Designing a minibinder against a bacterial GMT-like wHTH domain-containing protein

The target sequence: MAYNLYGIIFGSKHPFGVDKFLRIAWKKNELNGEANFDIDKDRFKHSNQLVLFPWMRNLTKIEKFEKELSEFLLEKDRANKEVYDFTLEHGHIPRHAHIVVKKLKIENKIIYSGRCCISYDKCYNHNNKEIKIFRRVV

The starting design, a minibinder of 80 residues: GDEAVRFRGPGRPLSEREAAREFASQVRRLFSLSESARIRVFASRFRDRLHLLAIVRDPDGSLRYFFVILSPDGRILPEN

Folding the sequences together gives this model.
């Protein structure tokens, strides 16, 4: 599809719109993955350059994210807001982060009590914010 | 806070990838981003429109988010 690029760019420092955007995008395109361009200064790439079947593209994106988030959590102790921000920044949703955090806890690689608190409500909503620290098992 | 800026692109139809690249360029220019700011662009199609999200991490570690919705101008082009 060809697109004319004109209109209004809306900017914000708050992730509410991003959280909603990504959740809908992953729900609609969970098998194909439309949130996949990584444009940095020197590189522009498809995140899924070679896949045999359409459904493998989404699995590859999620597996890459899981590895990156695991490395992020094992580098040092992290707050839930840091994990939430990391997740959205990489184009992923809290559900994807929940899976990683729970897996690492089951594997005894990180420690935290109760719920993981990786959500807009727990990280940004003044009435319901909590601080959760994911501590590495050293 | 929140802000909105009117913009105009190159005046020709763009593929999804070209639109994402041009959007990142426009965000960098219109909002005077640092050369060391990292920009990631995500695209999703909803109801025949292209939604673009740019996530910017500034050198100080803070995050900014930019959105645009583009109308299609023709046939769907293959990604790649």
């Amino acid at each position: 599809m060809a697109y004319n690029l004109y209109g209004i760019i809306f900017g914000s420092k708050h992730p509410f719109g991003v959280d909603k955007f990504l959740r809908i995008a992953w729900k609609k395109n969970e098998l194909n993955g439309e949130a996949n361009f990584d444009i940095d200064k020197d590189r522009f790439k498809h995140s899924n350059q070679l896949v045999l079947f359409p459904w493998m593209r989404n699995l590859t994106k999620i597996e890459k994210f899981e590895k990156e988030l695991s490395e992020f959590l094992l580098e040092k102790d992290r707050a839930n807001k840091e994990v939430y921000d990391f997740t959205l920044e990489h184009g992923h949703i809290p559900r994807h982060a929940h899976i990683v955090v729970k897996k690492l806890k089951i594997e005894n690689k990180i420690i935290y009590s109760g719920r993981c608190c990786i959500s807009y409500d727990k990280c940004y909503n003044h009435n319901n914010k909590e601080i959760k620290i994911f501590r590495r098992v050293v | 806070g929140d802000e909105a800026v009117r913009f105009r692109g190159p005046g020709r139809p763009l593929s999804e990838r070209e639109a994402a690249r041009e959007f990142a360029s426009q965000v960098r220019r219109l909002f005077s981003l640092s050369e060391s700011a990292r920009i990631r662009v995500f695209a999703s199609r909803f109801r025949d429109r292209l939604h673009l999200l740019a996530i910017v991490r500034d050198p100080d570690g803070s995050l900014r988010y930019f959105f645009v919705i583009l109308s299609p101008d023709g046939r769907i082009l293959p990604e790649n």

Every structure and binding outcome described here comes from computational prediction, and none is measured.

The first design makes three substitutions in the binder, P13->F, F23->P and L63->E, and predicted binding is greatly reduced. The variant cannot be placed reliably on the target, so we have only the old contacts to reason from. Binder F23 lies against target I9, and a proline there could disrupt the binder's first helix. Binder L63 sits against target D85 and E89, where another acid could be repelled. The starting design remains the incumbent, our best so far.

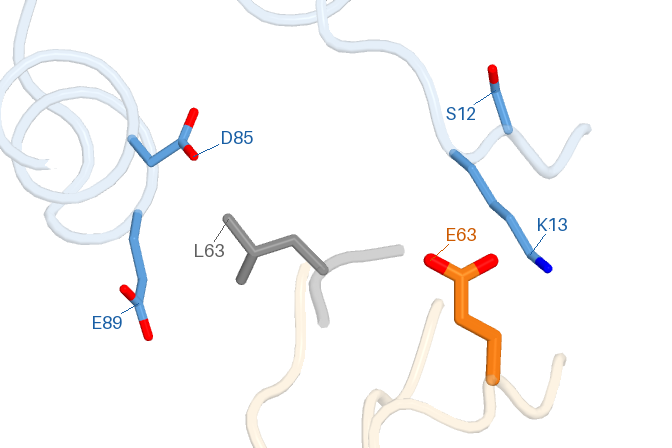
L63->E, with the variant overlaid on the earlier pose, near target S12, K13, D85 and E89, with the old side chain gray, the new one orange and target residues blue. The close-ups each come from a single predicted structure, whose polar contacts are dashed; the discussion ignores those that don't recur across predictions.

Next comes S44->Y, alone, on the binder's second strand. Predicted binding is improved. The serine reaches only F21 and A25 on a target helix, while the tyrosine also covers I24 and K28. Binder F46 gives up its contact with target I24, but binder F42 gains target L22 and binder F67 gains target F21. The ring probably fills space that serine leaves open over this largely nonpolar surface. This design becomes the incumbent.

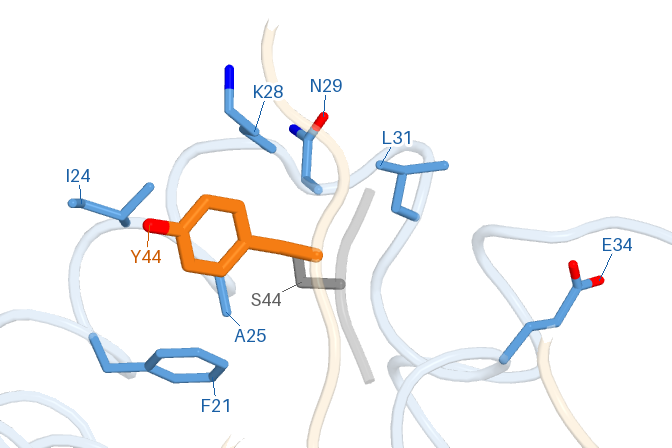
S44->Y beside target F21, I24, A25 and K28.

With I39->L, Y44->I and F66->L, the design is expected to be a much weaker binder. Isoleucine at 44 no longer reaches target K28, and leucine at 66 keeps target I9 but loses G11. The binder backbone at 39 drops its hydrogen bond to target D40, and binder V68 loses target G7 and I9. Trading two rings for smaller side chains plausibly thins the interface, though we cannot divide the blame. We keep the incumbent.

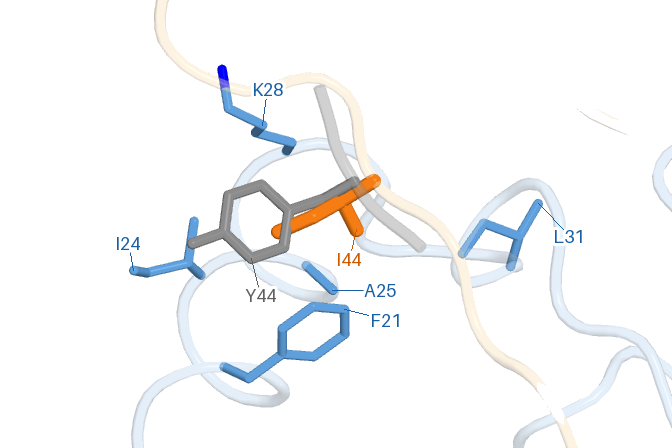
Y44->I with target F21, I24, A25 and K28.

The pair E3->P and F66->E is predicted to bind far worse, and it yields no trustworthy complex. In the incumbent, binder E3 makes a backbone hydrogen bond with target G11, and binder F66 covers target I9 and G11. Proline restricts the backbone and has no amide hydrogen, while glutamate puts a charge against a nonpolar patch. Either could upset the pairing with this target strand, and neither is kept.

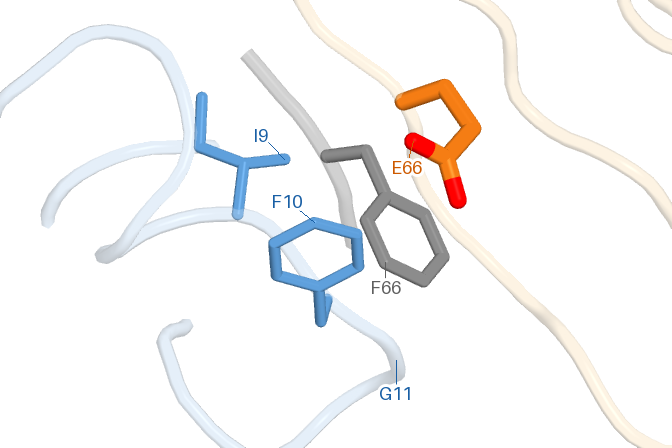
F66->E near target I9, F10 and G11.

Now take R6->A, E16->Y and R40->E, which together are expected to hurt. Binder R40 lies uncomfortably near target R43, and glutamate turns that into a salt bridge. But the arginine's contacts with target D38 and H90 disappear, position 6 loosens from target I8, and position 16 leaves target F37. One attractive charge pair apparently does not make up for the losses, and the incumbent stands.

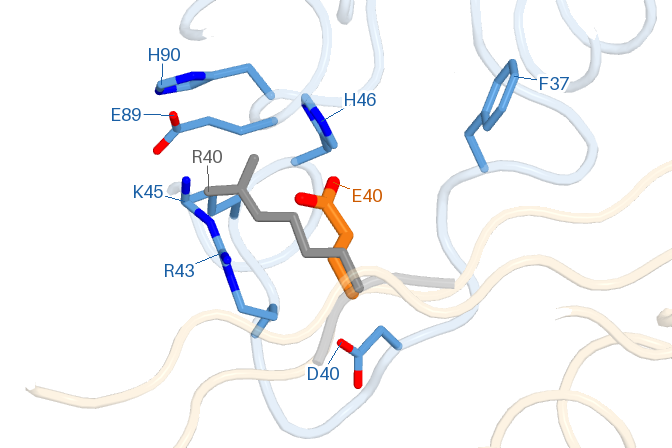
R40->E among target D40, R43, E89 and H90.

Combining L53->Y with P78->L gives a design that is inferior by the score. Binder L53, on the third strand, nestles among target V18, F21 and L22. Tyrosine gains G17 but loses L22, and binder F42 loses target L22 as well. The new leucine in the binder's tail does find target F10. Leucine may simply fit position 53 better, although the tail could also contribute. Both substitutions are dropped.

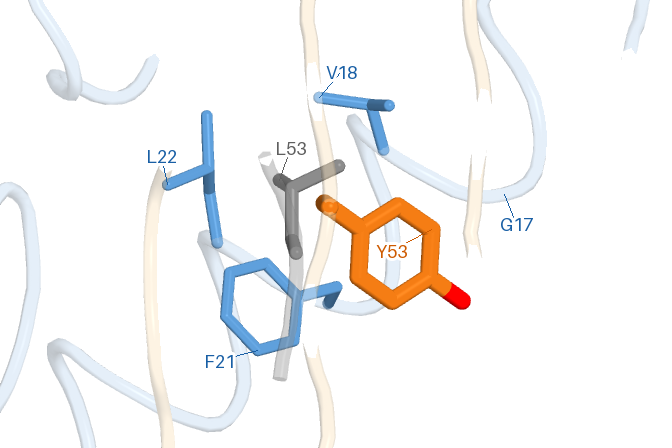
L53->Y against target G17, V18, F21 and L22.

For L52->F with F67->W, predicted binding is reduced. Binder L52 only grazes target F21, and phenylalanine there has no lasting target contact. Binder F67, on the fourth strand, rests on target G17, V18 and F21. Tryptophan keeps the backbone hydrogen bond to target F10 and now leans on that residue, but of the three helix contacts it holds only V18. Binder Y44 also loses target I24 and K28. The incumbent stays.

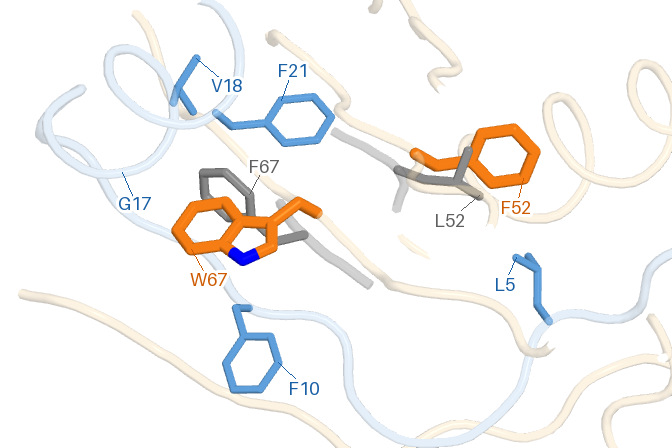
F67->W and L52->F with target F10, G17, V18 and F21.

On its own, F67->W is expected to make a much weaker binder. The backbone bond survives, but the side chain now lies on target F10 and S12, with all three helix contacts gone. The larger ring probably does not fit where phenylalanine sits. Why the penalty is milder alongside L52->F is unclear, though that version does retain target V18. We stay with F67.

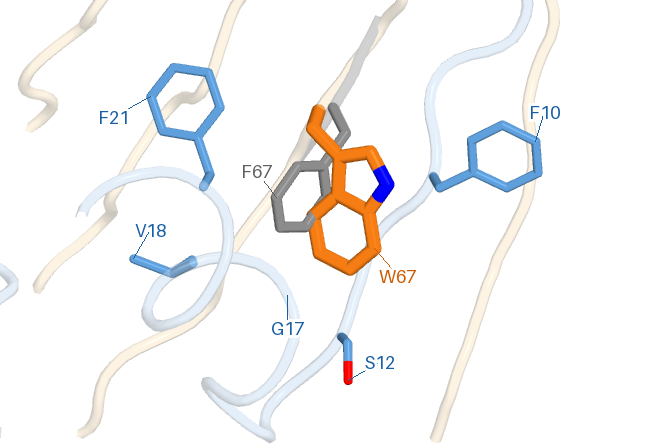
F67->W near target F10, S12, G17, V18 and F21.

The substitution V5->L, on the binder's first strand, leaves predicted binding essentially unchanged. Both residues make a backbone hydrogen bond with target I9, an interaction that needs no particular side chain. Elsewhere the binder loses its links from R28 and I39 to target D40, with little apparent cost. The incumbent keeps its valine.

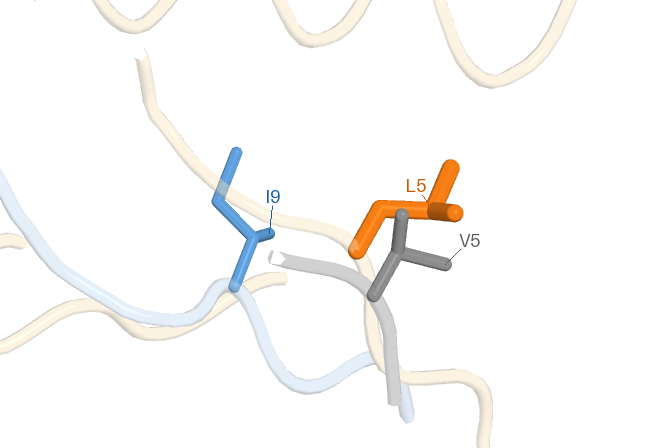
V5->L opposite target I9.

A design carrying D2->T, P13->V and F67->S is far inferior by the score. Position 2 stays at the fringe of the interface, and position 13 trades target Y3 for A2. Serine at 67 preserves the backbone bond to target F10 but leaves target G17, V18 and F21 without the ring that covered them. That is the likeliest cause, though it is not isolated, and binder A43 also loses its backbone bond to target A35. Nothing is carried forward.

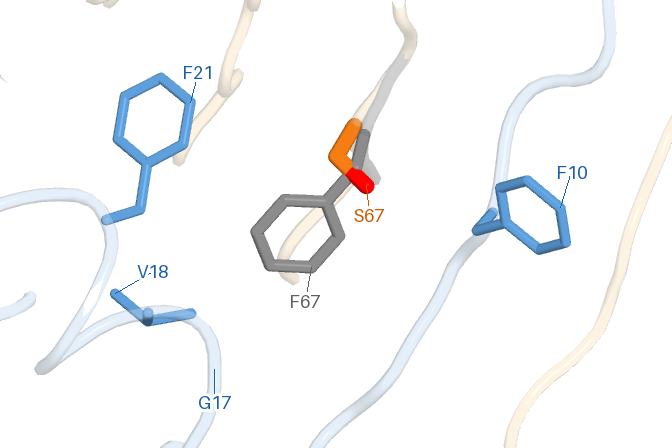
F67->S with target F10, G17, V18 and F21.

Pairing I39->F with L52->I is expected to hurt. Position 39 keeps its backbone hydrogen bond to target D40, position 52 still just brushes target F21, and binder V27 even gains target I9. The contacts do not explain this result. The cost might lie within the binder's own fold, and the incumbent holds.

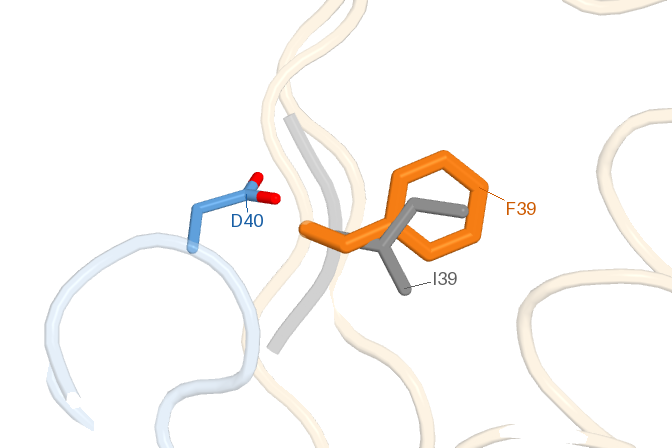
I39->F beside target D40.

With V5->I, predicted binding is about the same. The backbone bond to target I9 persists, while binder L70 gains target Y6 and binder A43 loses its bond to target A35. Valine, leucine and isoleucine seem interchangeable here, as we might expect where the backbone does the work. The incumbent is retained.

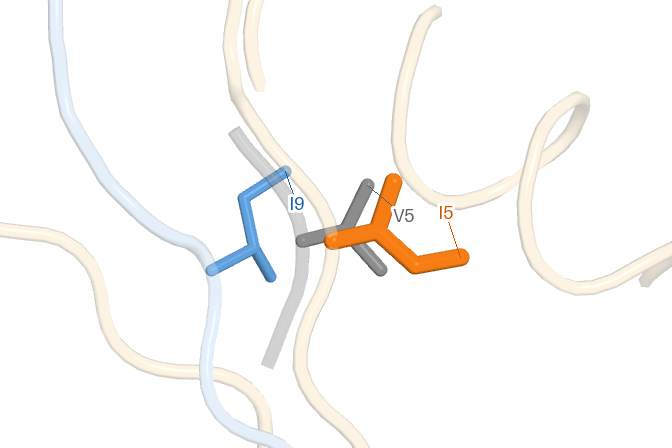
V5->I opposite target I9.

The design with D2->N, R8->I and Y44->I is predicted to bind worse. Asparagine adds a hydrogen bond to target S12, and position 8 remains peripheral. Isoleucine at 44 contacts only target F21 and A25, the same pair as the original serine. Both designs with I44 lose target K28 and fall behind, which suggests that tyrosine's reach matters, although each carries other substitutions. We keep the incumbent.

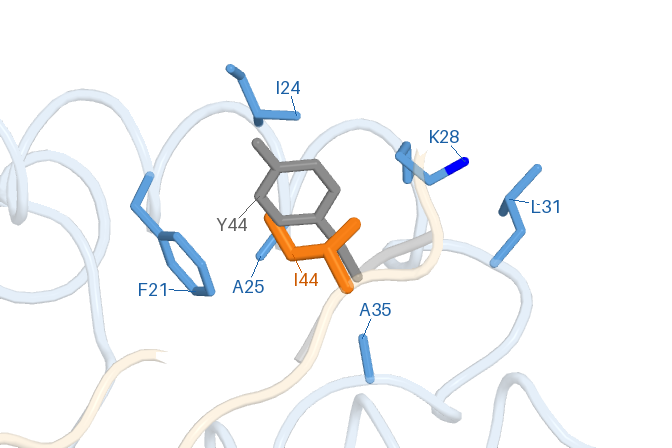
Y44->I among target F21, I24, A25 and K28.

When R6->E joins P10->F, predicted binding is sharply reduced. Position 6 still contacts target I8, phenylalanine at 10 gains target L5, and binder A43 loses its backbone bond to target A35. These small changes hardly account for so large a drop. The charge reversal or the loss of a loop-shaping proline could be responsible, and both are set aside.

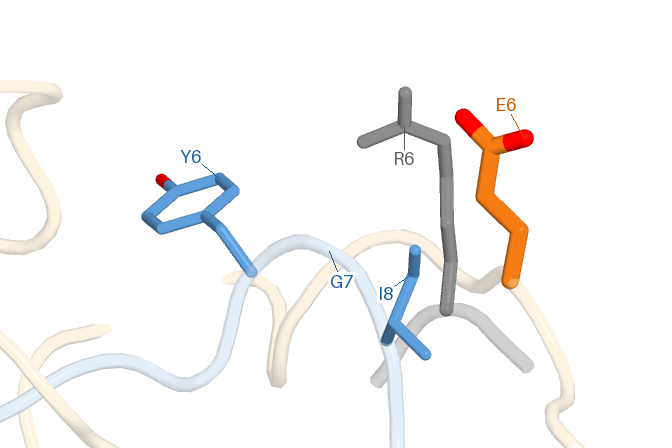
R6->E near target Y6, G7 and I8.

Next, F46->E and I76->P produce a design that is superior by the score. Position 46 lies against target K28 before and after. A glutamate plausibly suits that positive neighbor, although no salt bridge appears in the model. In the binder's tail, proline at 76 gives up the isoleucine's contact with target L5. We cannot credit either substitution separately, and both enter the new incumbent.

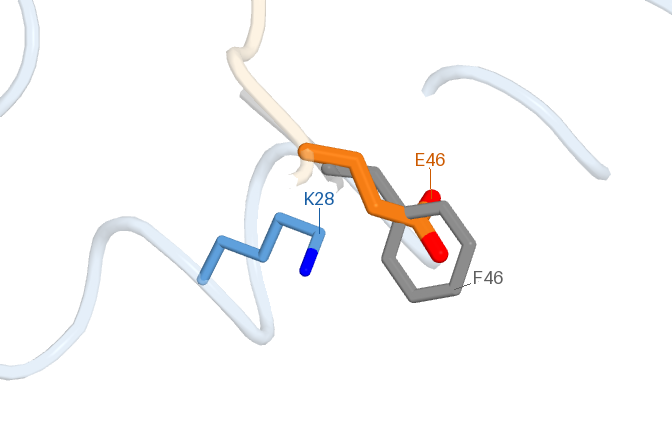
F46->E beside target K28.

Adding V41->I and P76->F leaves predicted binding effectively unchanged. Isoleucine at 41 repeats valine's backbone bond to target F37 and its contact with target I39. Phenylalanine at 76 reaches target Y6 and G7, but binder S71 loses its backbone bond to target Y6, and binder A24 loses target I39. Gains and losses may cancel, and the incumbent stays as it is.

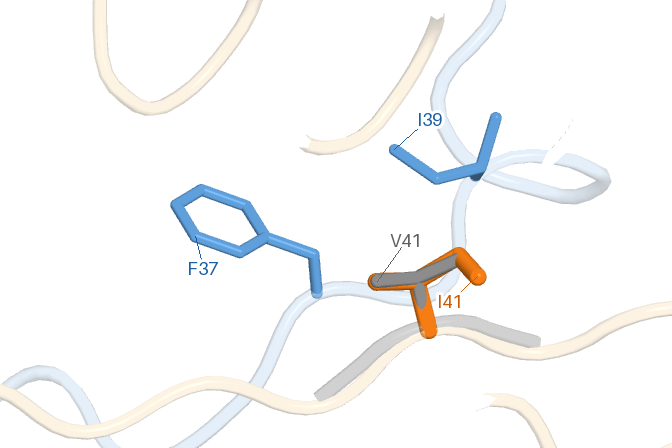
V41->I with target F37 and I39.

The combination of R6->V, E16->R and F66->Y is expected to be a stronger binder. Binder E16, on the first helix, sits near the like charge of target E34, whereas arginine forms a salt bridge with target E30 and touches N32. Binder F42 and R45 also gain contacts with this target loop, while binder V41 lets go of target F37 and I39. Tyrosine at 66 still covers target I9 and G11, and position 6 has little contact either way. The charge reversal is an appealing explanation, but it is not tested alone. All three pass into the incumbent.

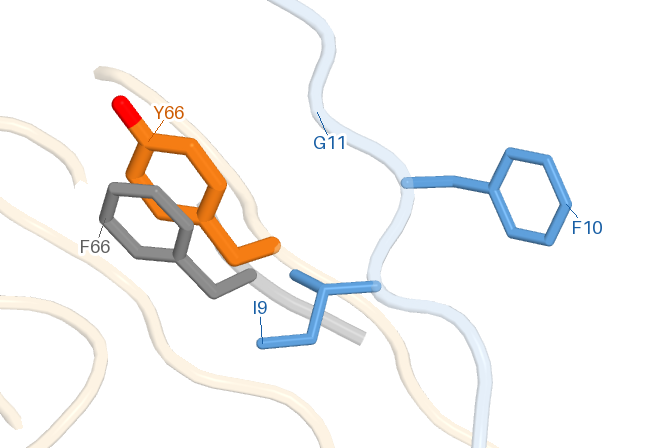
F66->Y over target I9, F10 and G11.

With F42->N, L53->W and L70->K, the design is predicted to bind much worse, and the binder shifts on the target. Binder F42 contacts target F21, L31, G33, H90 and G91, and asparagine loses them all. Lysine at 70 abandons target L5. Tryptophan at 53 keeps leucine's partners, though binder F67 loses target V18. Replacing two nonpolar anchors with polar side chains probably unseats the binder, and the incumbent is kept.

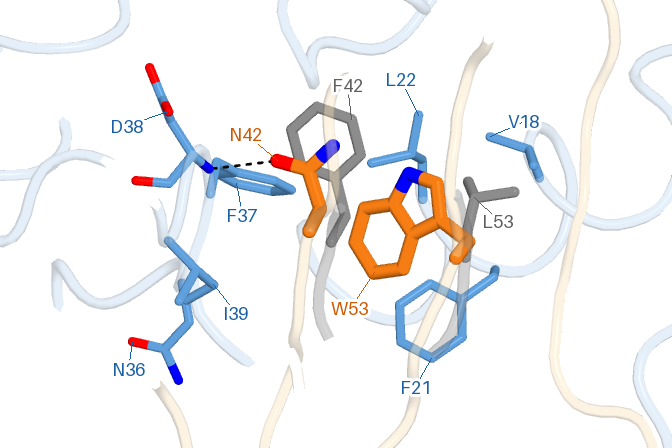
F42->N and L53->W near target V18, F21, L22 and N36.

The best design overall therefore carries R6->V, E16->R, S44->Y, F46->E, F66->Y and I76->P. Its modelled interface is confident, and it is predicted to bind far better than the starting design.

Its sequence: GDEAVVFRGPGRPLSRREAAREFASQVRRLFSLSESARIRVFAYRERDRLHLLAIVRDPDGSLRYYFVILSPDGRPLPEN

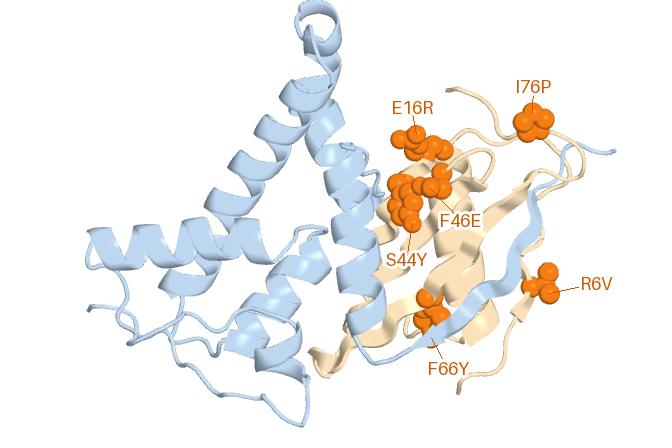
The whole final complex, with the target pale blue, the binder pale orange and the side chains that differ from the start as orange spheres.

So what does this target want? The predictions favor backbone pairing along the target strand from L5 to S12, supplied by binder positions 5, 7, 9, 65, 67 and 71. Position 5 accepts any of the three aliphatic residues tried. Around target I9 they favor nonpolar cover, from binder F7, F23, F31, V68 and an aromatic ring at 66.

On the target helix from G17 to K28, they favor nonpolar side chains of well-matched size: tyrosine at binder position 44, phenylalanine at 67 and probably leucine at 53, with F42 spanning target F21 and the neighboring loops. The preference for Y44 over serine and F67 over tryptophan is clearest, since each is tested alone. At the edges, the favored design has complementary charges, with binder R16 near target E30, binder E46 near target K28 and binder R57 near target E89.

They disfavor tryptophan at binder position 67 and, on the weaker evidence of combined substitutions, smaller side chains at 44 or 66, polar ones at 42, 66, 67 or 70, an acid facing target D85 and E89, and proline in the first helix or at the backbone pairing of position 3.